Let's begin with the surface that the binder covered. It lay on a DUF5655 domain-containing protein and consisted mostly of loops, with a little strand and helix. It offered aromatic rings, prolines and valines to rest against, exposed backbone for hydrogen bonds, and several charged side chains.

Here is the target: MDLAFAELDFFRDGQDKLPIYLALRADFTALAPGCEVRVHKTSISFSAPRPFVYVGFPFRKNYKGWPDRHLVISFNADGPREHPQVVQSTFIRNKLYTIHAVVPYPGELDPELLGMVRFSLHYRNPSGGKT

And here is the starting binder, a nanobody: QVQLQESGGGLVQAGGSLRLSCAASGRTDNTVGMGWFRQAPGKEREFVATIYWLNDKTYYTDSVKGRFTISRDNAKNTVYLQMNSLKPDDTAVYYCAARNHFGGRRFGPEEYDYWGQGTQVTVSS

Folding the sequences together gives this model.
């Protein structure tokens, strides 16, 4: 499991969250083998070939009742999503929402949540009916 | 590492109401949700309701929808079950439970990590 320097550097001020990222990276690269991992200023994107999920630090600092240690994943859907880890569904435009979910511990994602990321993969990267 | 203490059980006539409380103490930083289960004599422990900390989403078993309401206070250490329109079939020991991991919408007893001792609710006809 070889991390790029940029990925490690992204967590230089959030090293306690690196284990969460490593588990997410494993899930997303298994979901989309050969996906491109790209580090941006405020997020890390996974693309195959279009971005289907982003990992970032929390939007809100010190929100009461949220875990102290967590990362946020963001992905797309054709409408809102309901799940215990989904904290926001943001309307962007017709049939396009950004879903934000909180991941507070390392380990495999819940199958329902991973399924929502899988939906985002195919929604952003339609294959034209044949795979 | 988490201790749960139920209170508020008792005897009530059919059609009446009770409010159960569950106080959590100890290492609650990893708790992501809490819920209520019930067990009648000779029956399996069954899911009643749960609430998640992150977004206050609630889930109920079908037989209590519209009658029971799960809630929590702003301190997030206490969960309540408001039980209205009680029926004799609601008679059971009610258990508070806490979970440290999400499991999607799975609400079996195996999904919960800590349990209270239970409080008896008896609904007379």
């Amino acid at each position: 499991m070889d991390l790029a320097f940029a990925e490690l550097d992204f967590f230089r001020d959030g090293q306690d969250k690196l284990p969460i990222y490593l588990a997410l990276r494993a899930d997303f690269t298994a979901l989309a083998p050969g996906c491109e991992v790209r580090v941006h200023k405020t997020s890390i994107s996974f693309s195959a070939p279009r971005p289907f999920v982003y990992v970032g630090f929390p939007f809100r600092k010190n929100y009461k009742g949220w875990p102290d240690r967590h990362l946020v994943i963001s992905f797309n859907a054709d409408g809102p999503r309901e799940h215990p880890q989904v904290v926001q569904s943001t309307f962007i435009r017709n049939k396009l929402y950004t879903i934000h979910a909180v991941v507070p511990y390392p380990g495999e994602l819940d199958p329902e949540l991973l399924g929502m990321v899988r939906f985002s993969l195919h929604y952003r990267n339609p294959s034209g009916g044949k795979t | 590492q988490v201790q749960l203490q139920e209170s508020g059980g008792g005897l009530v006539q059919a059609g009446g109401s009770l409010r159960l409380s569950c106080a959590a103490s100890g290492r609650t930083d990893n708790t992501v949700g809490m819920g209520w289960f019930r067990q009648a004599p000779g029956k399996e422990r069954e899911f009643v309701a749960t609430i998640y900390w992150l977004n206050d989403k609630t889930y109920y078993t079908d037989s209590v929808k519209g009658r029971f309401t799960i809630s929590r206070d702003n301190a997030k250490n206490t969960v309540y079950l408001q039980m209205n329109s009680l029926k004799p079939d609601d008679t059971a020991v009610y258990y508070c439970a806490a979970r440290n991991h999400f499991g999607g919408r799975r609400f079996g007893p195996e999904e919960y990590d800590y349990w209270g001792q239970g409080t008896q609710v008896t609904v007379s006809s």

All the structures and binding outcomes here were predicted by computation, and none came from an assay. Residues are numbered sequentially along each chain, without an antibody numbering scheme.

At the start, the nanobody relied mainly on its CDR2 and CDR3 loops. In CDR2, L54 nestled against the target's W66, Q85, V87 and V102, while the binder's Y52 and N55 met target P84. In CDR3, H101 and F102 leaned on target Y105. We'll compare each step with the baseline, meaning the best design up to that point.

## Step 1: Position 103

G103->L, in CDR3, scored below the baseline. The glycine had only grazed target D110, and with leucine there the model could not place the binder with confidence. A greasy, branched side chain may have been a poor neighbor for that carboxylate. The change was dropped.

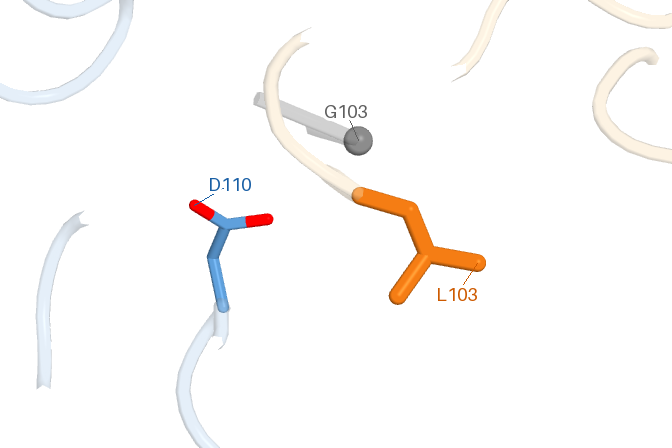
G103->L beside target D110, with the old side chain in gray, the new one in orange and the target in blue. Throughout, dashed lines are the polar contacts of just the one model drawn; the discussion ignores those that don't recur across predictions.

## Step 2: A tyrosine and two glycines

Y52->G + G103->Y + G104->S was predicted to be strongly deleterious. The binder's Y52 had rested on target P84, and its G104 had made a backbone hydrogen bond to target D110. No reliable pose remained. Removing a ring and crowding a glycine pair could each have hurt, but this step could not separate them.

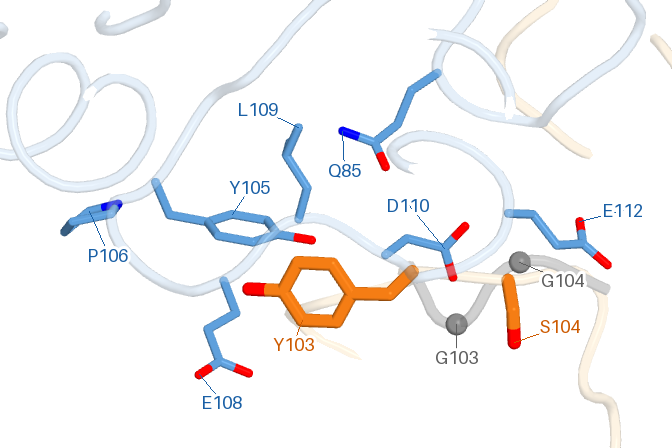
G103->Y and G104->S, laid onto the earlier design's pose, near target Q85, Y105, D110 and E112.

## Step 3: Positions 54, 57 and 104

With L54->F + K57->R + G104->N, the nanobody was far less likely to bind, by the model. Its L54 had filled the largely nonpolar patch around target W66, its K57 had just brushed target E82, and its G104 had bonded to target D110. Every replacement was larger, so crowding is plausible, though the variant's placement was too uncertain to show it.

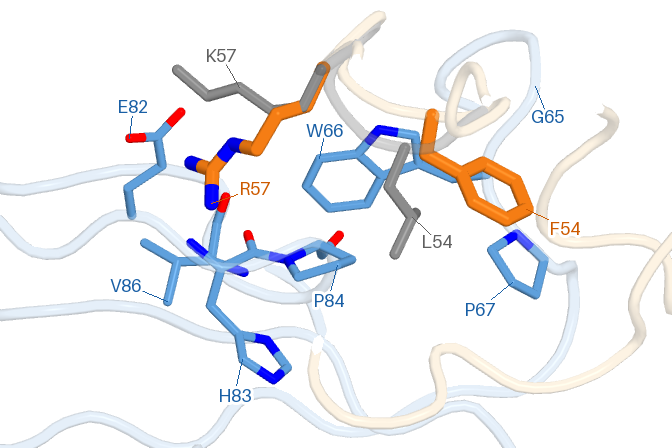
L54->F and K57->R, superimposed on the earlier pose, with target W66, E82, H83 and P84.

## Step 4: Three aromatic residues

Y52->F + Y59->G + F102->L scored far below the baseline. All three original rings had been near target P84, although binder Y59 made only light contact. The binder's F102 had also lain against target Q85, P104 and Y105, with a backbone hydrogen bond to that tyrosine. The variant gave no dependable pose, and we cannot blame any one change from this result.

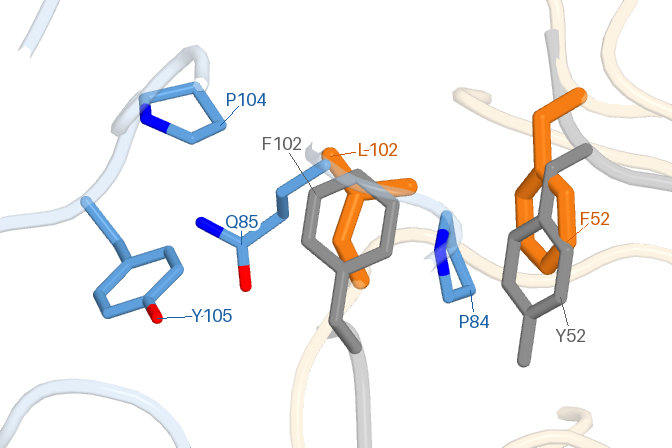
F102->L and Y52->F beside target P84, Q85, P104 and Y105.

## Step 5: Positions 59, 103 and 104

Next came Y59->P + G103->A + G104->Y, predicted to be highly deleterious. The binder's Y59 had skimmed target H83 and P84, and its glycines had sat by target D110; afterwards no contacts could be trusted. Proline restricts the backbone, and replacing glycine removes flexibility, so either loop might have lost its shape.

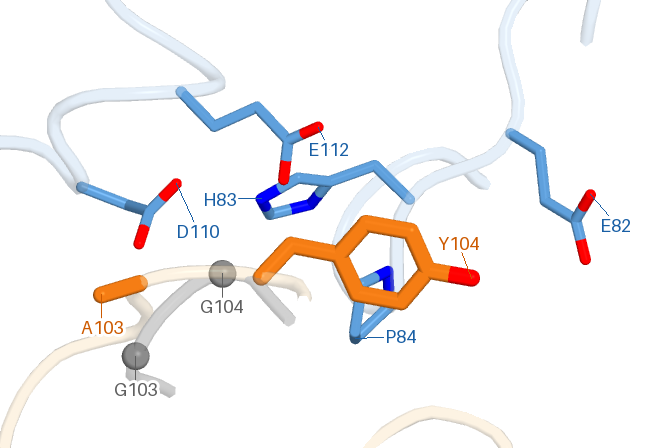
G104->Y and G103->A with target E82, H83, P84, D110 and E112.

## Step 6: Within CDR2

L54->I + N55->T + Y59->Q made binding much less likely, by the model. Beside the binder's L54, its N55 had hydrogen-bonded to the target backbone at H83, P84 and V86. Isoleucine and threonine both branch close to the main chain, which may have disturbed this fit. With no convincing pose, and Y59 changed too, that remains a guess.

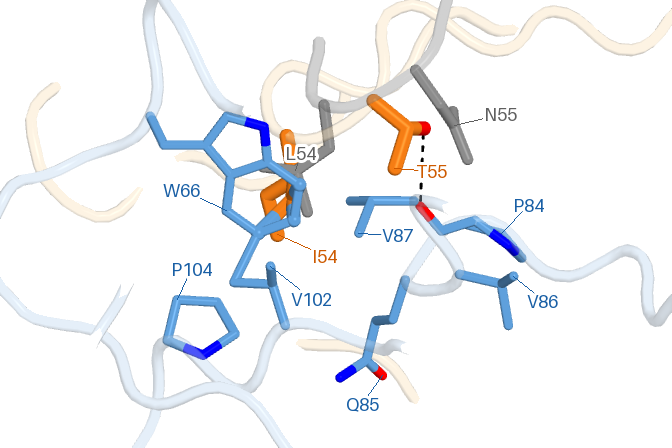
L54->I and N55->T among target W66, P84, Q85, V86, V87 and V102.

## Step 7: Position 55

N55->R scored below the baseline. Asparagine's short amide can both donate and accept hydrogen bonds, which suited the target backbone around P84. Arginine is much longer and its side chain only donates, so it probably could not stand in. The binding arrangement became uncertain.

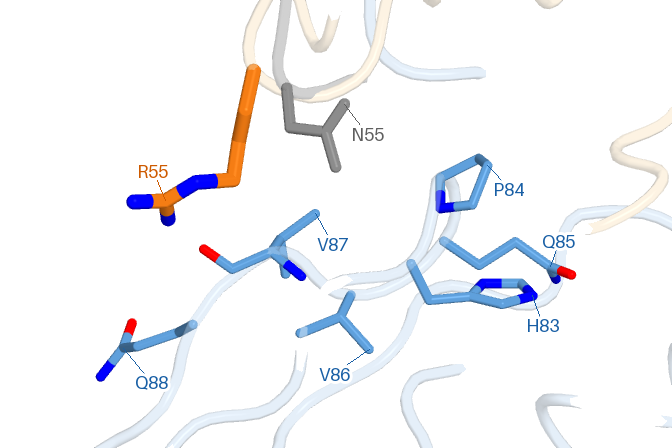
N55->R, laid onto the earlier pose, along target H83 through Q88.

## Step 8: Position 54

L54->Y was predicted to be strongly deleterious. Leucine had fitted against target W66, Q85, V87 and V102, whereas tyrosine left no credible pose. I would infer that this patch preferred a compact aliphatic side chain of leucine's shape. That agrees with the phenylalanine and isoleucine variants, although both carried other changes.

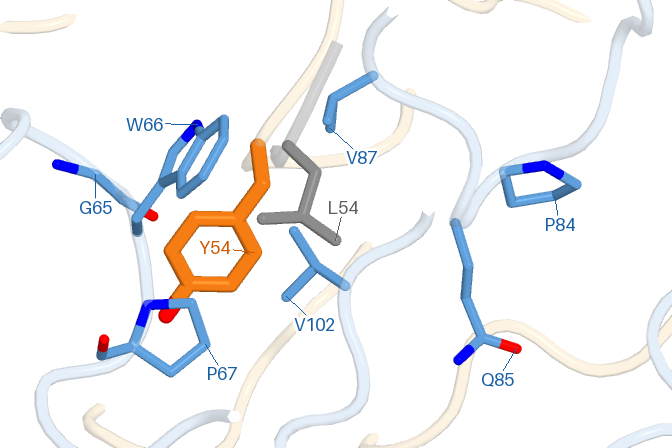
L54->Y, overlaid on the earlier pose, with target W66, Q85, V87 and V102.

## Step 9: Asparagine at 104

On its own, G104->N scored far below the baseline. Glycine's backbone had bonded to target D110, and with asparagine the model found no clear placement. Perhaps that close approach left no room for a side chain. This change had been part of step 3, and it was sufficient for a large loss without its partners.

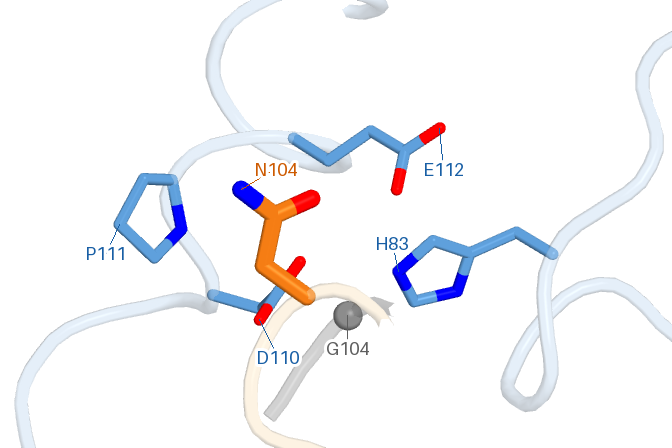
G104->N near target H83, D110, P111 and E112.

## Step 10: Tyrosine at 104

G104->Y left the binder much less likely to bind, by the model. Again a pose with a backbone bond to target D110 gave way to an unreliable one. Every variant replacing this glycine had fared badly, suggesting a need for its small size or its backbone freedom. The starting design was still the baseline.

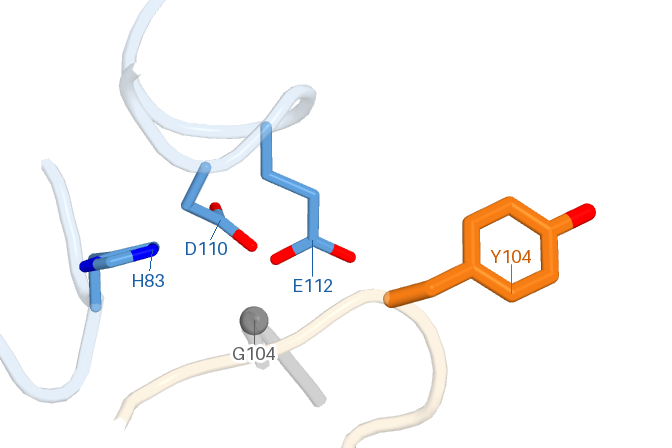
G104->Y, placed on the earlier pose, with target H83, D110 and E112.

## Step 11: Position 52

Y52->F scored far above the baseline and was carried forward. The ring lost only its hydroxyl and still rested on target P84, but look at what happened nearby. The binder's N55 gave up its hydrogen bonds to the backbone of target H83 and V86. The binder's K57 took them over and also settled against target P84.

Removing the hydroxyl may have made room for lysine's charged tip to reach those backbone carbonyls. The result also suggests that the loss in step 4 involved Y59->G, F102->L or both.

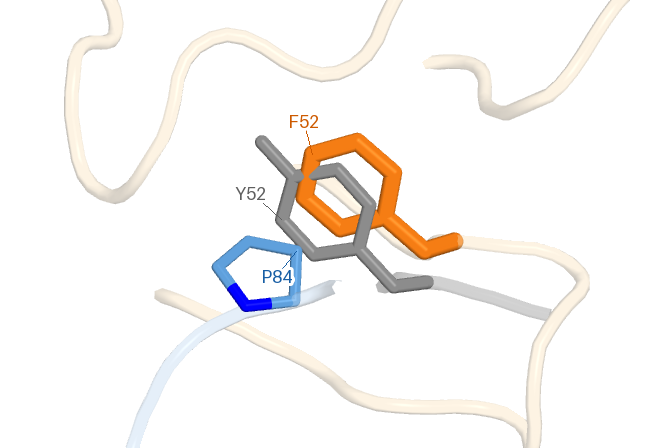
Y52->F against target P84.

## Step 12: Position 55 revisited

On the new baseline, N55->R was predicted to be strongly deleterious. By now the asparagine only brushed target Y63, K64 and V87, yet arginine left the pose unresolved. Such light contacts hardly explain the loss, though added bulk or positive charge near target K64 might have contributed.

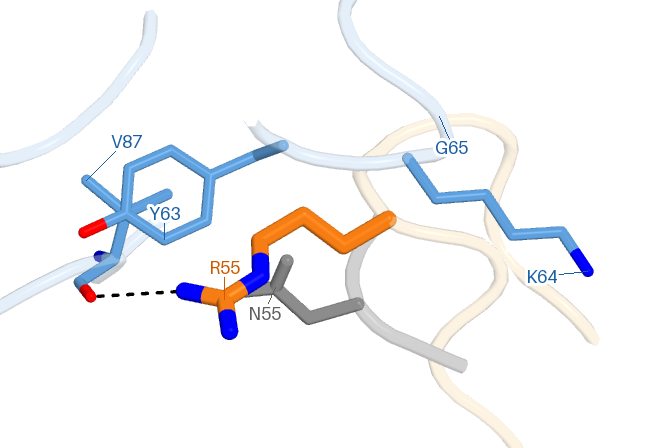
N55->R near target Y63, K64, G65 and V87.

## Step 13: Positions 54, 59 and 105

L54->F + Y59->T + R105->Q scored far below the baseline. In that baseline, binder L54 reached target Y63 as well as its earlier partners, and binder Y59 hydrogen-bonded to target E82 while leaning on P84. Binder R105 lay against target E82 and held target E112 through a salt bridge and a backbone hydrogen bond. The variant could not be placed reliably, and any of these changes could have been responsible.

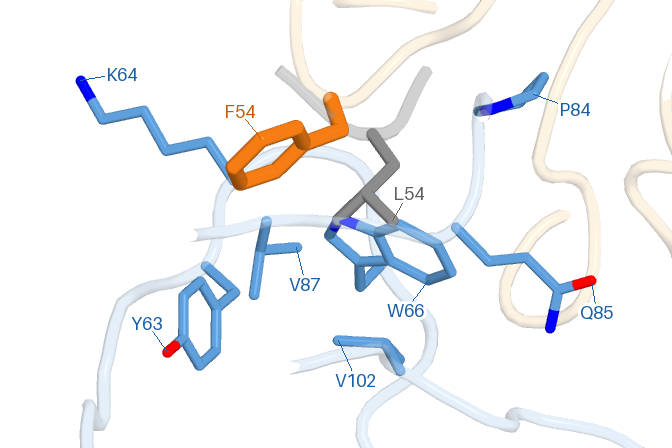
L54->F among target Y63, W66, Q85, V87 and V102.

## Step 14: Into CDR1

With D29->T, binding was less likely, by the model, so aspartate stayed. Both residues made the same backbone hydrogen bond to target R69, and the contacts therefore did not explain the difference. A negative charge near that arginine may have been useful.

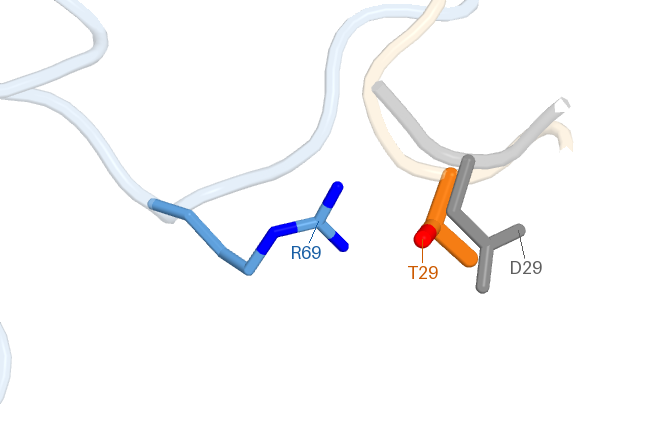
D29->T beside target R69.

## Step 15: Histidine at 105

R105->H was predicted to be beneficial and joined the baseline. This CDR3 position lost its salt bridge to target E112 but kept the backbone hydrogen bond. Histidine lay against both target E82 and E112 and hydrogen-bonded to each, while binder Y59 gained close contact with target E82. A compact polar ring seems to have fitted between the glutamates better than a long, flexible arginine.

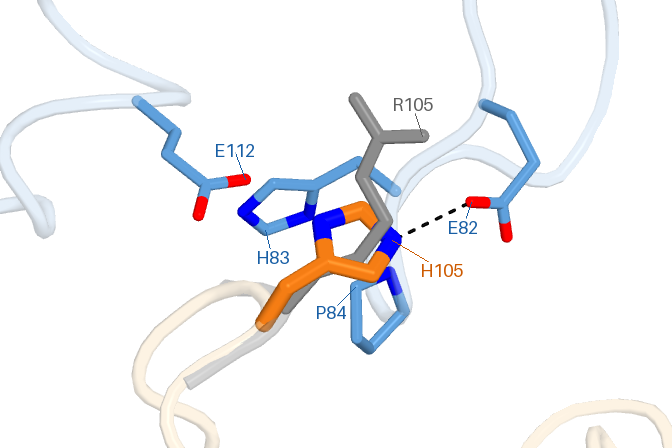
R105->H with target E82, H83, P84 and E112.

## Step 16: Elsewhere in CDR3

N100->K + E110->S + Y112->F scored above the baseline, and all three changes were kept. Binder position 100 only grazed target Y105 before and after, and binder positions 110 and 112 had no persistent target contact in either design. Direct contacts thus offered no explanation. The loop became more positive, which might have suited the acidic surface nearby, or its shape might have been steadied. No single change can take the credit.

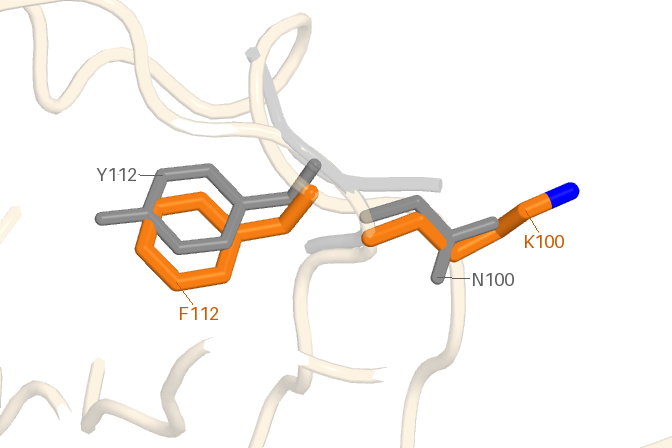
N100->K and Y112->F, with no target residue close enough to be drawn.

## Step 17: Asparagine at 103

G103->N was predicted to be roughly neutral, and the baseline kept glycine. Asparagine retained the light touch on target D110 and added another on P111, while binder H105 came to rest on target P84. These extra contacts brought no clear gain. Position 103 apparently had room for a small polar residue, although leucine had been unfavorable in the starting design.

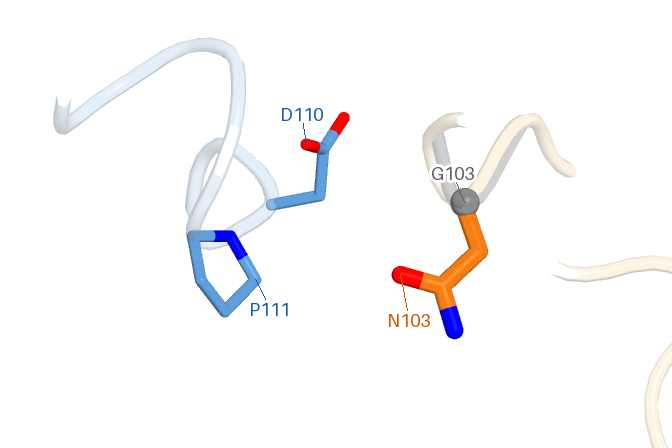
G103->N beside target D110 and P111.

## Step 18: Tyrosine at 105

H105->Y made the nanobody far less likely to bind, by the model, and was discarded. Histidine had hydrogen-bonded to target E82 and E112, whereas tyrosine yielded no trustworthy pose. Its larger ring may not have fitted, and unlike arginine or histidine, it cannot carry a positive charge to complement those glutamates.

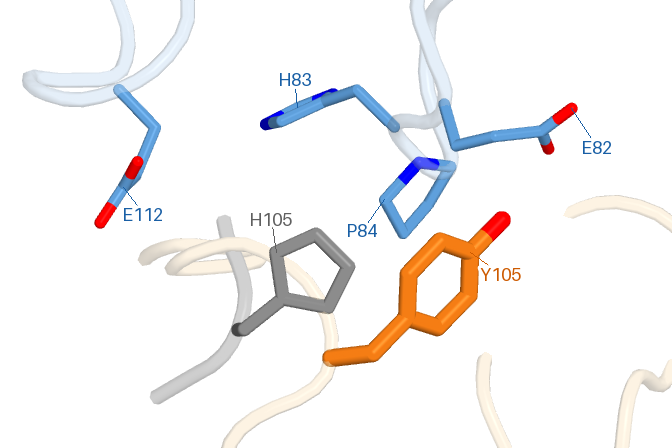
H105->Y with target E82, H83, P84 and E112.

So where did we end up? The best design was the one from step 16, carrying Y52->F + N100->K + R105->H + E110->S + Y112->F. It scored far above the start, and its interface was predicted with confidence.

Here is its sequence: QVQLQESGGGLVQAGGSLRLSCAASGRTDNTVGMGWFRQAPGKEREFVATIFWLNDKTYYTDSVKGRFTISRDNAKNTVYLQMNSLKPDDTAVYYCAARKHFGGHRFGPSEFDYWGQGTQVTVSS

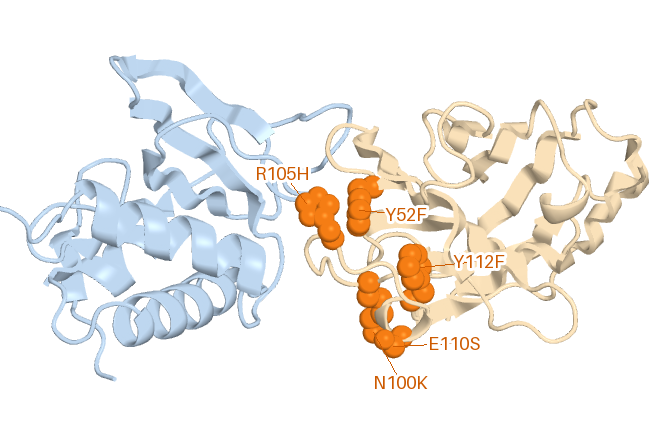
The whole final complex, with the target in pale blue, the binder in pale orange and the side chains that differ from the start as orange spheres.

What did this target want from a binder? Around target W66, the predictions favored nonpolar contact, with leucine at binder position 54, supported by the binder's V32 and W53. Nearby, binder D56 formed a salt bridge with target K64. Over target P84, they favored phenylalanine at binder position 52, alongside K57 reaching the target backbone and forming a salt bridge with target E82. Binder Y59 hydrogen-bonded to that same glutamate.

In CDR3, the favored design kept the rings of H101 and F102 against target Y105, glycine at 104 for the backbone bond to target D110, and histidine at 105 between target E82 and E112. The evidence was firmest for binder positions 52, 54, 104 and 105, each of which was changed alone.

As for what to avoid in the binder, the predictions argued against an aromatic ring at 54, arginine at 55, any of the side chains tried at 104, and tyrosine at 105, and less strongly against threonine at 29 and leucine at 103. Overall, they favored snug nonpolar contacts on the target's tryptophan and proline, with well-placed hydrogen-bond donors facing its backbone and glutamates.